The target is the T20D4.11-like domain-containing protein of Caenorhabditis briggsae.

Target sequence: MRKINTTCTDFLKCATKFKCGRTRKDVEEINKAVTLCDFHAFHLSPGWLDCVEKLDTTCVREWDPFPDLEGTEEENTVKQKEACRNFFGKDNCMEKEMLDMCSLDLWEDIRKHYLATNKVIKACDFD

Starting nanobody, numbered sequentially along the chain: QVQLQESGGGLVQAGGSLRLSCAASGRTASLKLMGWFRQAPGKEREFVAAVRLYDGRTYNADSVKGRFTISRDNAKNTVSLQMNSLKPEDTAVYYCAASAVTRLLLALYDYWGQGTQVTVSS

The predicted pose of the binder on its target:
């Protein structure tokens, strides 16, 4: 997937215009890009930035649900399995910390963004 | 917000070395990846190197592998780029960048420094 432009904000402002008159497949690809841009925009939001400063540093820094897969196929499979097992941190620490230090609403927001992004890139199968 | 401040650029002869530094300040707890990009005149900005902040894993572009080493100091929120065996084609403005996502294909580098010039003379 190509790196999104230097400002996702500019893409999001125009996304609705790109959907008009488009095929279902084109709209689906635009929606995937919107999902990824919303994911990154959430991490710039004041609510998230205020919350993350309160969380345990180890939990936040080690939270890696979408790891880099630059190894062998076998290494990447193991890495992805572990990331999916700890999708919201080791021992579910991101949920625990955010509910304790921040809010239910913010936890539900980040959970939604990460699950939606997971569906777009097909990283984890949570069936 | 996060602010990134580069230092260490300059003029050096081919075969020489330089060390760039980038200090992050502000709300740095969200950062997971920091790195360097460069842009030569008339060319697109290109990836040089990155380091994952939680475990120090490094990533290097092929063009600099073996010559450049990126490192981090989490206590100071600083990353450094040691550039050895410099060549004239390494001449560029070098930019520090940071991301809240560790996966390079998903990394949107939302925080950028102003850049520092590196000039390698023949």
């Amino acid at each position: 997937m190509r790196k999104i432009n230097t400002t996702c904000t500019d893409f999001l402002k125009c996304a609705t215009k790109f959907k008009c008159g488009r095929t279902r497949k084109d709209v689906e690809e635009i929606n995937k890009a919107v999902t990824l841009c919303d994911f990154h925009a959430f991490h710039l939001s004041p609510g998230w930035l205020d919350c993350v400063e309160k969380l345990d540093t180890t939990c936040v820094r080690e939270w890696d649900p979408f790891p880099d897969l630059e190894g062998t196929e076998e290494e990447n499979t193991v890495k992805q399995k572990e990331a999916c097992r700890n999708f919201f941190g080791k021992d579910n620490c991101m949920e625990k910390e955010m509910l304790d230090m921040c809010s239910l609403d913010l936890w539900e927001d980040i959970r939604k963004h990460y699950l939606a992004t997971n569906k777009v890139i097909k990283a984890c199968d949570f069936d | 917000q996060v602010q990134l401040q580069e230092s260490g650029g300059g003029l050096v002869q081919a075969g020489g070395s330089l060390r760039l530094s980038c200090a992050a300040s502000g709300r740095t707890a969200s950062l997971k990846l920091m790195g360097w990009f460069r842009q030569a005149p008339g060319k697109e900005r290109e990836f040089v190197a990155a380091v994952r902040l939680y475990d120090g894993r490094t990533y290097n572009a092929d063009s600099v592998k073996g010559r450049f080493t990126i490192s981090r100091d989490n206590a100071k929120n600083t990353v450094s780029l040691q550039m050895n065996s410099l060549k004239p084609e390494d001449t560029a403005v070098y930019y520090c960048a940071a991301s809240a996502v560790t996966r390079l294909l998903l990394a949107l580098y939302d925080y950028w420094g102003q850049g520092t010039q590196v000039t390698v003379s023949s």

Nothing here was measured at the bench: all structures and effects on binding are computed predictions.

## Mutant 1: Y54D and Y59N

The double mutation Y54D and Y59N ranked far lower than the starting design. In CDR2, Y54 had lain against the target's R61, E62 and D64, hydrogen bonding to D64, while Y59 had hydrogen bonded to D68 and rested on D68 and E70. The mutant could not be placed reliably on the target. Shortening both tyrosines and bringing a carboxylate to an acidic loop probably cost a good deal, though the two effects could not be separated.

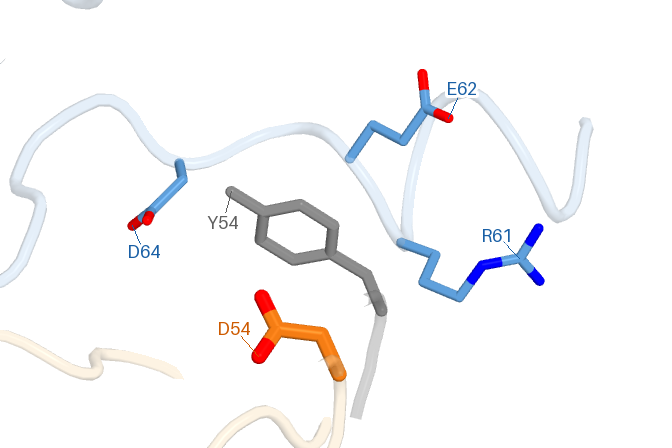
Y54D near the target's R61, E62 and D64, with the old side chain in gray, the new one in orange and target residues in blue. In every panel, a dashed line is a polar contact in that particular model; the discussion ignores those that don't recur across predictions.

## Mutant 2: S30N and V101T

With S30N and V101T, the nanobody scored below the starting design. S30 in CDR1 had touched the target's V52, and V101 in CDR3 had packed against its F39 and H40. No dependable binding mode emerged. Threonine keeps valine's shape but trades a methyl for a hydroxyl, which may suit aromatic neighbors less well; the bulkier asparagine could equally have been responsible.

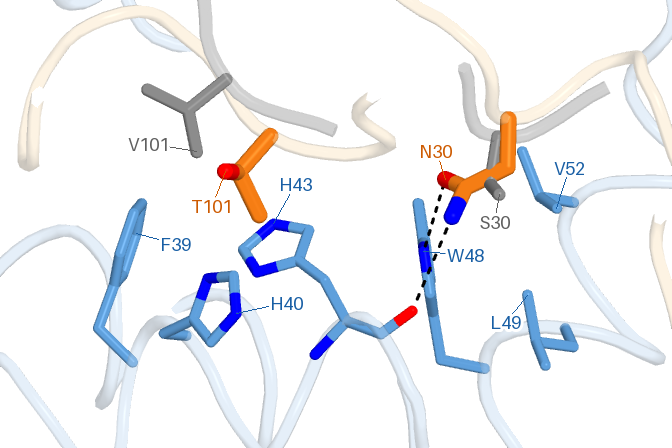
S30N and V101T with the target's F39, H40, H43, W48, L49 and V52.

## Mutant 3: L104I and L105W

The calculation disfavored the CDR3 pair L104I and L105W. L104 had hydrogen bonded through its backbone to the target's D68, and L105 had no persistent partner. The mutant's placement was uncertain, and the old contacts explain little, although a beta-branched residue beside a large indole might have altered the loop's shape.

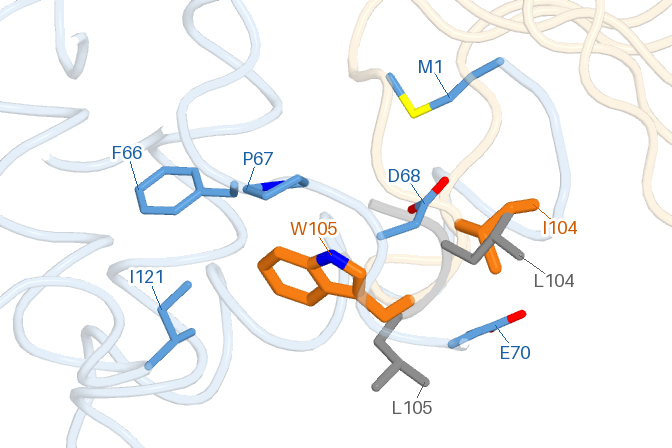
L104I and L105W with the target's F66, P67, D68, E70 and I121.

## Mutant 4: K32Q

K32Q was predicted to destabilize the complex severely. The CDR1 lysine had donated a hydrogen bond to the backbone of the target's W63, and with glutamine the model found no convincing arrangement. Glutamine can also donate hydrogen bonds, but it is shorter and neutral, so reach, positive charge or both probably mattered beside this acidic loop.

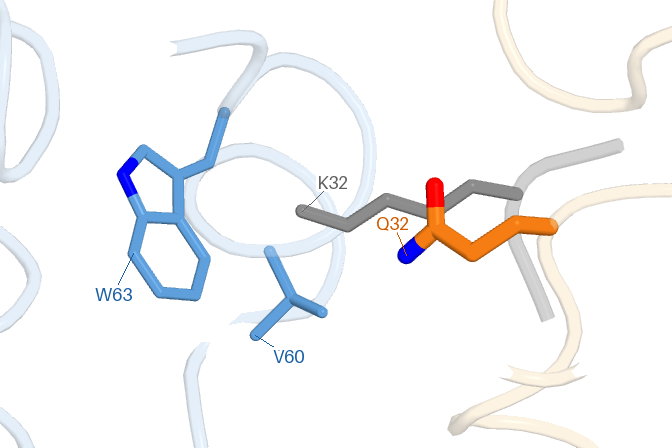
K32Q with the target's V60 and W63.

## Mutant 5: L31I and L105R

Combining L31I with L105R gave a better predicted binder than the starting design, and it became the running best. L31 in CDR1 had only grazed the target's R61, and neither I31 nor R105 in CDR3 made a lasting contact.

The differences appeared elsewhere. The nanobody's R52 switched its salt bridge from the target's D64 to D68, R27 added packing against D50, and S30 reached W48. Meanwhile Y54 left E62, and L104 lost its backbone hydrogen bond to D68. Extra positive charge may have suited this acidic surface, but the gain could not be assigned to either mutation.

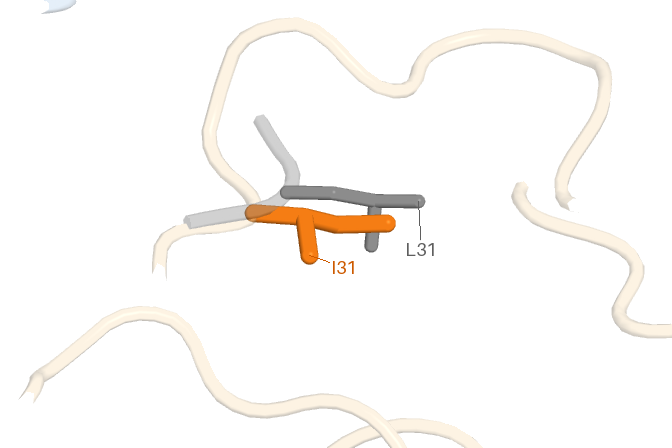
L31I, with no target residue near enough to be drawn.

## Mutant 6: A100L

A100L scored far below the running best. The alanine in CDR3 had sat directly against the target's H43, and the leucine mutant had no well-defined position on the target. A methyl group already in contact may have left no room for three more carbons.

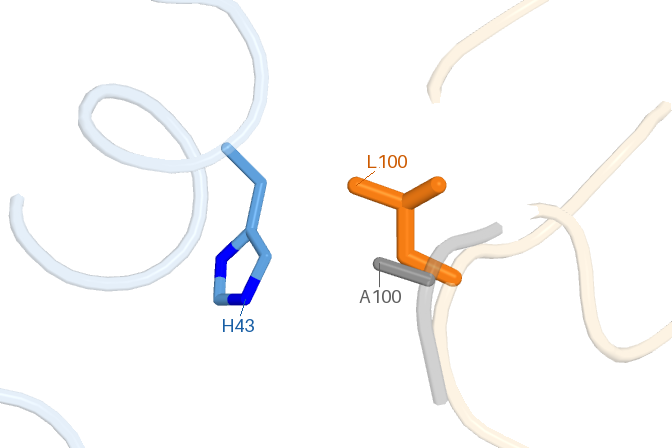
A100L beside the target's H43.

## Mutant 7: R27H

The R27H mutant ranked lower than the running best. In CDR1, R27 had stretched along the target's L49, D50 and E53 and formed a salt bridge with D50. Histidine kept the packing on L49 and E53 but offered D50 only a hydrogen bond. The nanobody's Y54 picked up a hydrogen bond to the target's D64, apparently too little to make up for replacing a charged pair with a shorter, mostly neutral side chain.

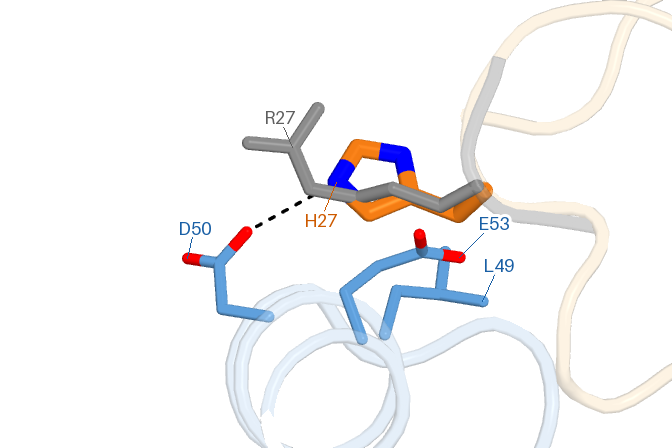
R27H with the target's L49, D50 and E53.

## Mutant 8: R57Q

R57Q was favored by the calculation and was carried forward as the running best. The CDR2 arginine had looked useful: it formed a salt bridge with the target's D68, packed on E70 and hydrogen bonded to that residue's backbone. However, it also lay close to the target's positively charged K79. Glutamine made no consistent contact at all. Relief of repulsion may have outweighed the lost bonds, especially as D68 already had a salt bridge partner in the nanobody's R52.

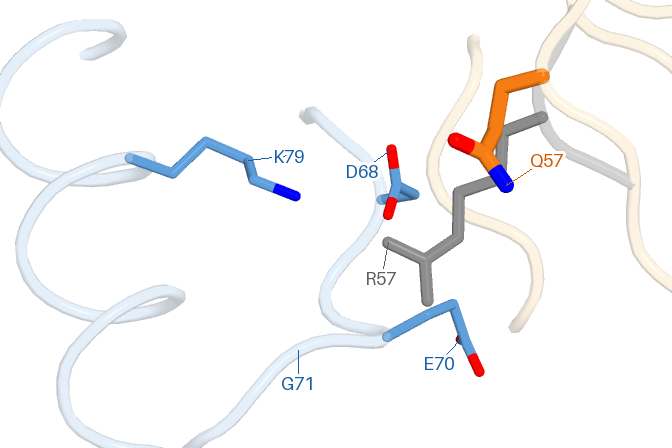
R57Q with the target's D68, E70, G71 and K79.

## Mutant 9: L104Y and L108R

Together, L104Y and L108R in CDR3 made a much poorer predicted binder. L104 had packed against the target's E70, which the tyrosine scarcely reached. L108 had rested on the target's L36 and H40; arginine kept H40 but exchanged L36 for N5 and C8. The nanobody's R52 also ended up near the target's K79. Weaker nonpolar packing and renewed charge repulsion were both plausible causes.

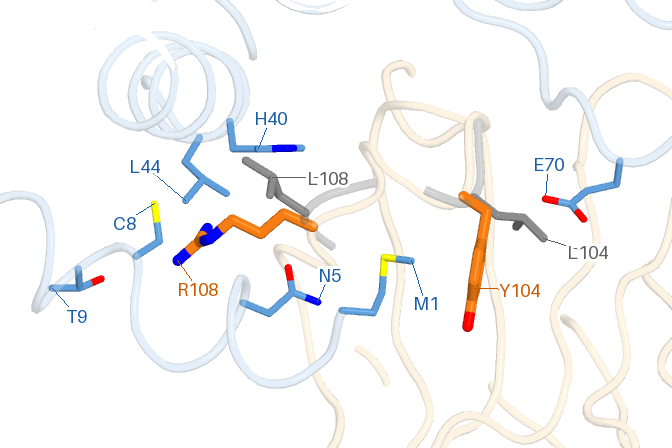
L104Y and L108R with the target's N5, C8, H40, L44 and E70.

## Mutant 10: R27H

On the background containing Q57, R27H scored below the running best. Histidine again packed on the target's L49 and E53, but the salt bridge to D50 went without even a hydrogen bond in its place. The nanobody's L108 gained a backbone hydrogen bond to the target's H40. A penalty on two backgrounds strengthened the inference that position 27 benefits from a long, positive side chain.

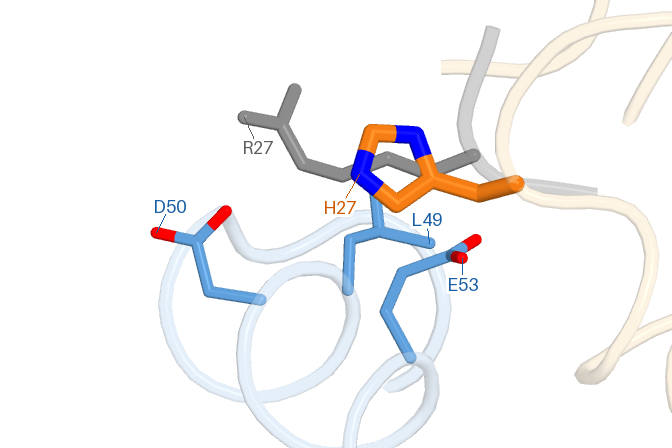
R27H beside the target's L49, D50 and E53.

## Mutant 11: S30N and R103E

The pairing of S30N and R103E was strongly disfavored. R103 in CDR3 had packed along the target's F66, P67 and L69 and hydrogen bonded to Q80 and the P67 backbone. Glutamate retained only the packing and backbone-to-backbone hydrogen bond with F66, and it added negative charge to an acidic region.

In CDR1, N30 gave up serine's contact with the target's V52, stayed against W48, and formed hydrogen bonds to W48 and the H43 backbone. The nanobody's R27 gained a salt bridge with the target's E53, but T28 and A29 lost their backbone hydrogen bonds to it, and A29 left V52. With both loops disturbed, either mutation could have contributed.

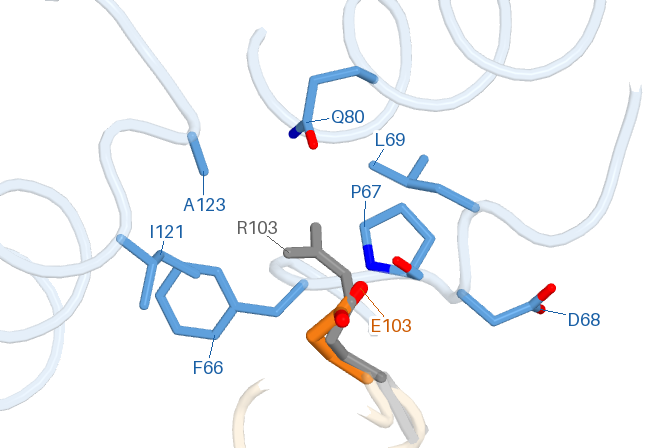
R103E with the target's F66, P67, D68, L69 and Q80.

## Mutant 12: A100L and T102S

A100L with T102S ranked far lower than the running best. In CDR3, A100 had touched the target's H43, while T102 had packed on D64 and hydrogen bonded to both D64 and the D68 backbone. The model could not settle on a complex. Because A100L alone had already been heavily penalized, this mutant said little about whether threonine's methyl group mattered.

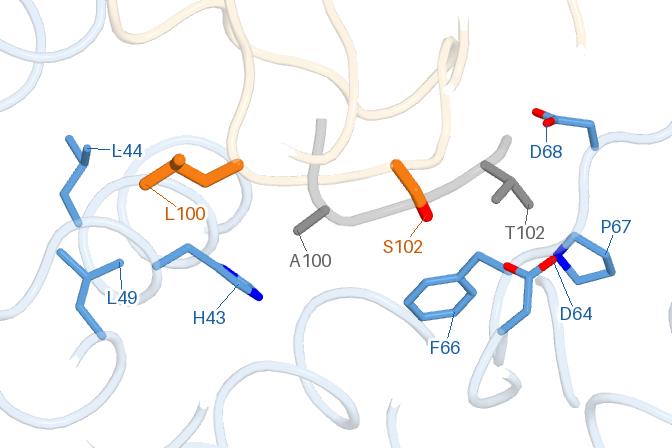
A100L and T102S with the target's H43, D64, F66 and D68.

## Mutant 13: A29E and Y109H

Introducing A29E and Y109H was predicted to destabilize the complex greatly. A29 in CDR1 had fitted against the target's V52 and E53, with a backbone hydrogen bond to E53, whereas Y109 in CDR3 had merely brushed H40. No trustworthy geometry was obtained. A larger, negative side chain beside E53 seemed the likelier cause, though Y109 might have supported its own loop.

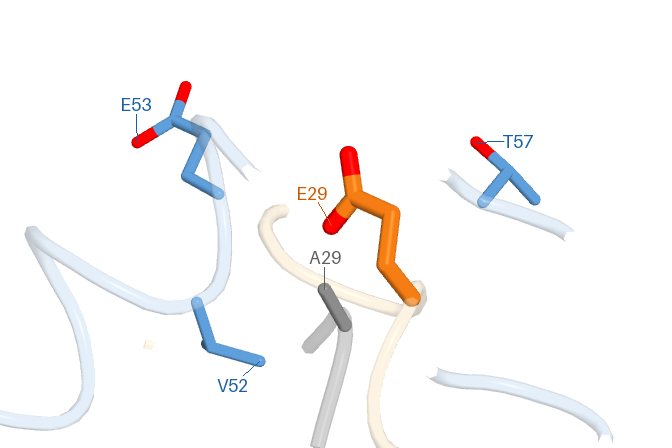
A29E with the target's V52, E53 and T57.

## Mutant 14: S30G and D110V

The mutant carrying S30G and D110V scored far above the running best and replaced it. Glycine gave up serine's packing on the target's W48 and kept only a faint contact with V52. In CDR3, D110 had touched and hydrogen bonded to the target's H40; valine instead packed against the three rings of F39, H40 and H43.

The nanobody also shifted on the target. Its V101 reached the target's P65 and F66, and R27 added a salt bridge to E53, while A100 left H43 and the T28 and A29 backbones released E53. Glycine's small size and flexibility, valine's nonpolar surface, or both may have allowed this fit.

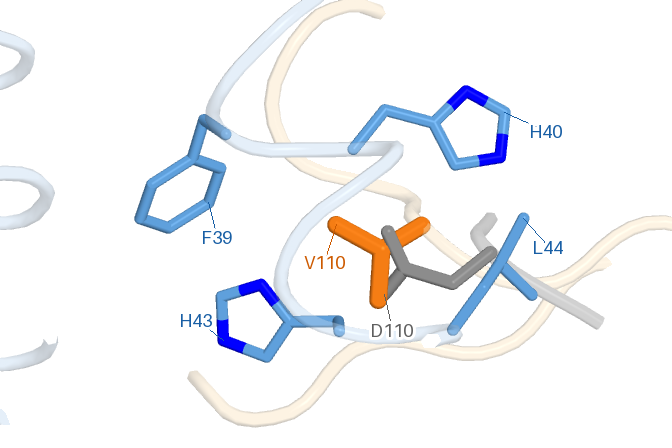
D110V with the target's F39, H40, H43 and L44.

## Mutant 15: R103K and Y111D

R103K and Y111D, both in CDR3, yielded a far poorer predicted binder. R103 had held its network with the target's F66, P67, L69 and Q80. Y111 had packed on the target's H43 and L44 and hydrogen bonded to W48 and the H43 backbone. The mutant's docking was unresolved. Lysine preserves charge but lacks arginine's flat group of multiple donors, and aspartate lacks tyrosine's ring and reach, so either loss might have sufficed.

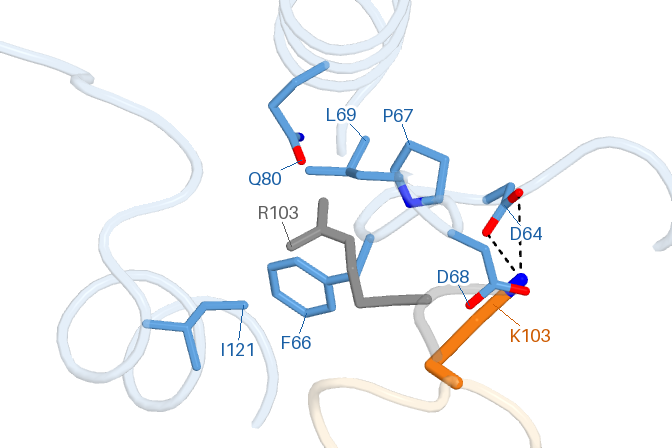
R103K with the target's F66, P67, L69 and Q80.

## Mutant 16: R105D and V110D

R105D and V110D left the ranking essentially unchanged, and the running best was kept. R105 had by then come to rest on the target's I121, a contact aspartate did not make. The restored D110 hydrogen bonded to the target's H40 and H43 and packed on H43, losing F39.

Elsewhere, the nanobody's T28 and A29 regained their backbone bonds to the target's E53, and K32 packed on V60. The R27 bridge to E53 disappeared, as did the contacts of A107 with L36 and L108 with F66. Neither valine at 110 nor positive charge at 105 appeared essential. That pointed toward G30 in the earlier gain, although the two mutations here could have offset each other.

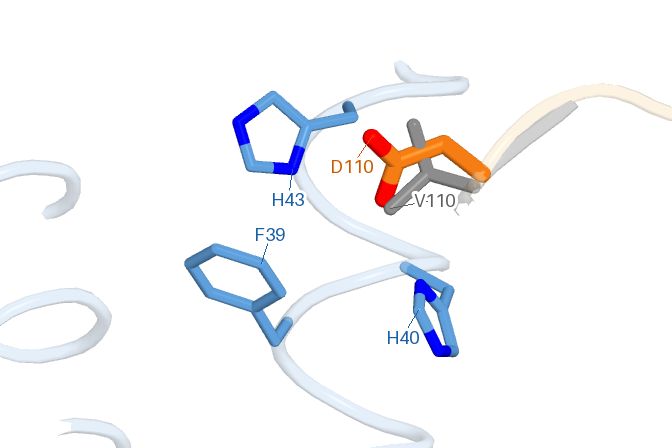
V110D with the target's F39, H40 and H43.

## The final design and the target's preferences

The best design overall was mutant 14, carrying S30G, L31I, R57Q, L105R and D110V. It ranked far higher than the start, with a confidently modelled interface.

Final sequence: QVQLQESGGGLVQAGGSLRLSCAASGRTAGIKLMGWFRQAPGKEREFVAAVRLYDGQTYNADSVKGRFTISRDNAKNTVSLQMNSLKPEDTAVYYCAASAVTRLRLALYVYWGQGTQVTVSS

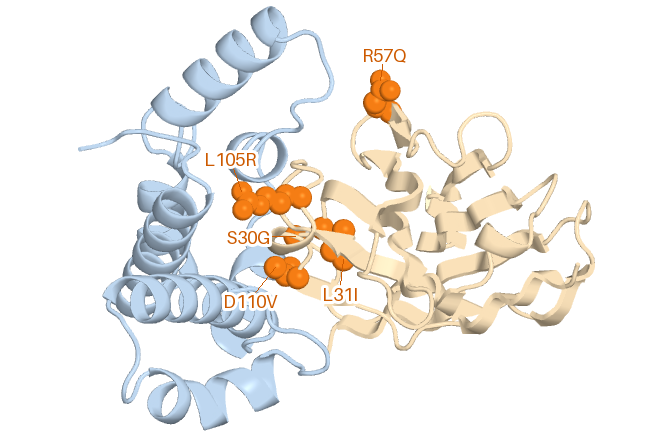
The final complex, with the target in pale blue, the nanobody in pale orange and side chains that differ from the start as orange spheres.

The predictions favored long, positive side chains at two places in CDR1: R27, pairing with the target's D50 and E53, and K32, reaching the V60 and W63 backbones. Along the target's loop from D64 to E70, the modelled interface rested on the nanobody's R52 and Y59 at D68, T102's hydrogen bonds, and R103's packing and donors. On the target's nonpolar and aromatic surface, V101 and L108 covered F66 and its neighbors, and Y111 lay against H43 and L44. The support for these residues came from contacts and, at most, paired mutations.

The calculations also favored staying small at nanobody position 100, and probably at 29 and 30, and neutral at 57, near the target's K79. Position 110 appeared to accept either nonpolar packing or hydrogen bonds to the target's histidines, and 105 seemed tolerant of either charge. The changes to avoid, on these predictions, were removing the charge at 27 or 32, adding bulk at 100 and, less certainly, placing acidic residues at 29, 54, 103 or 111.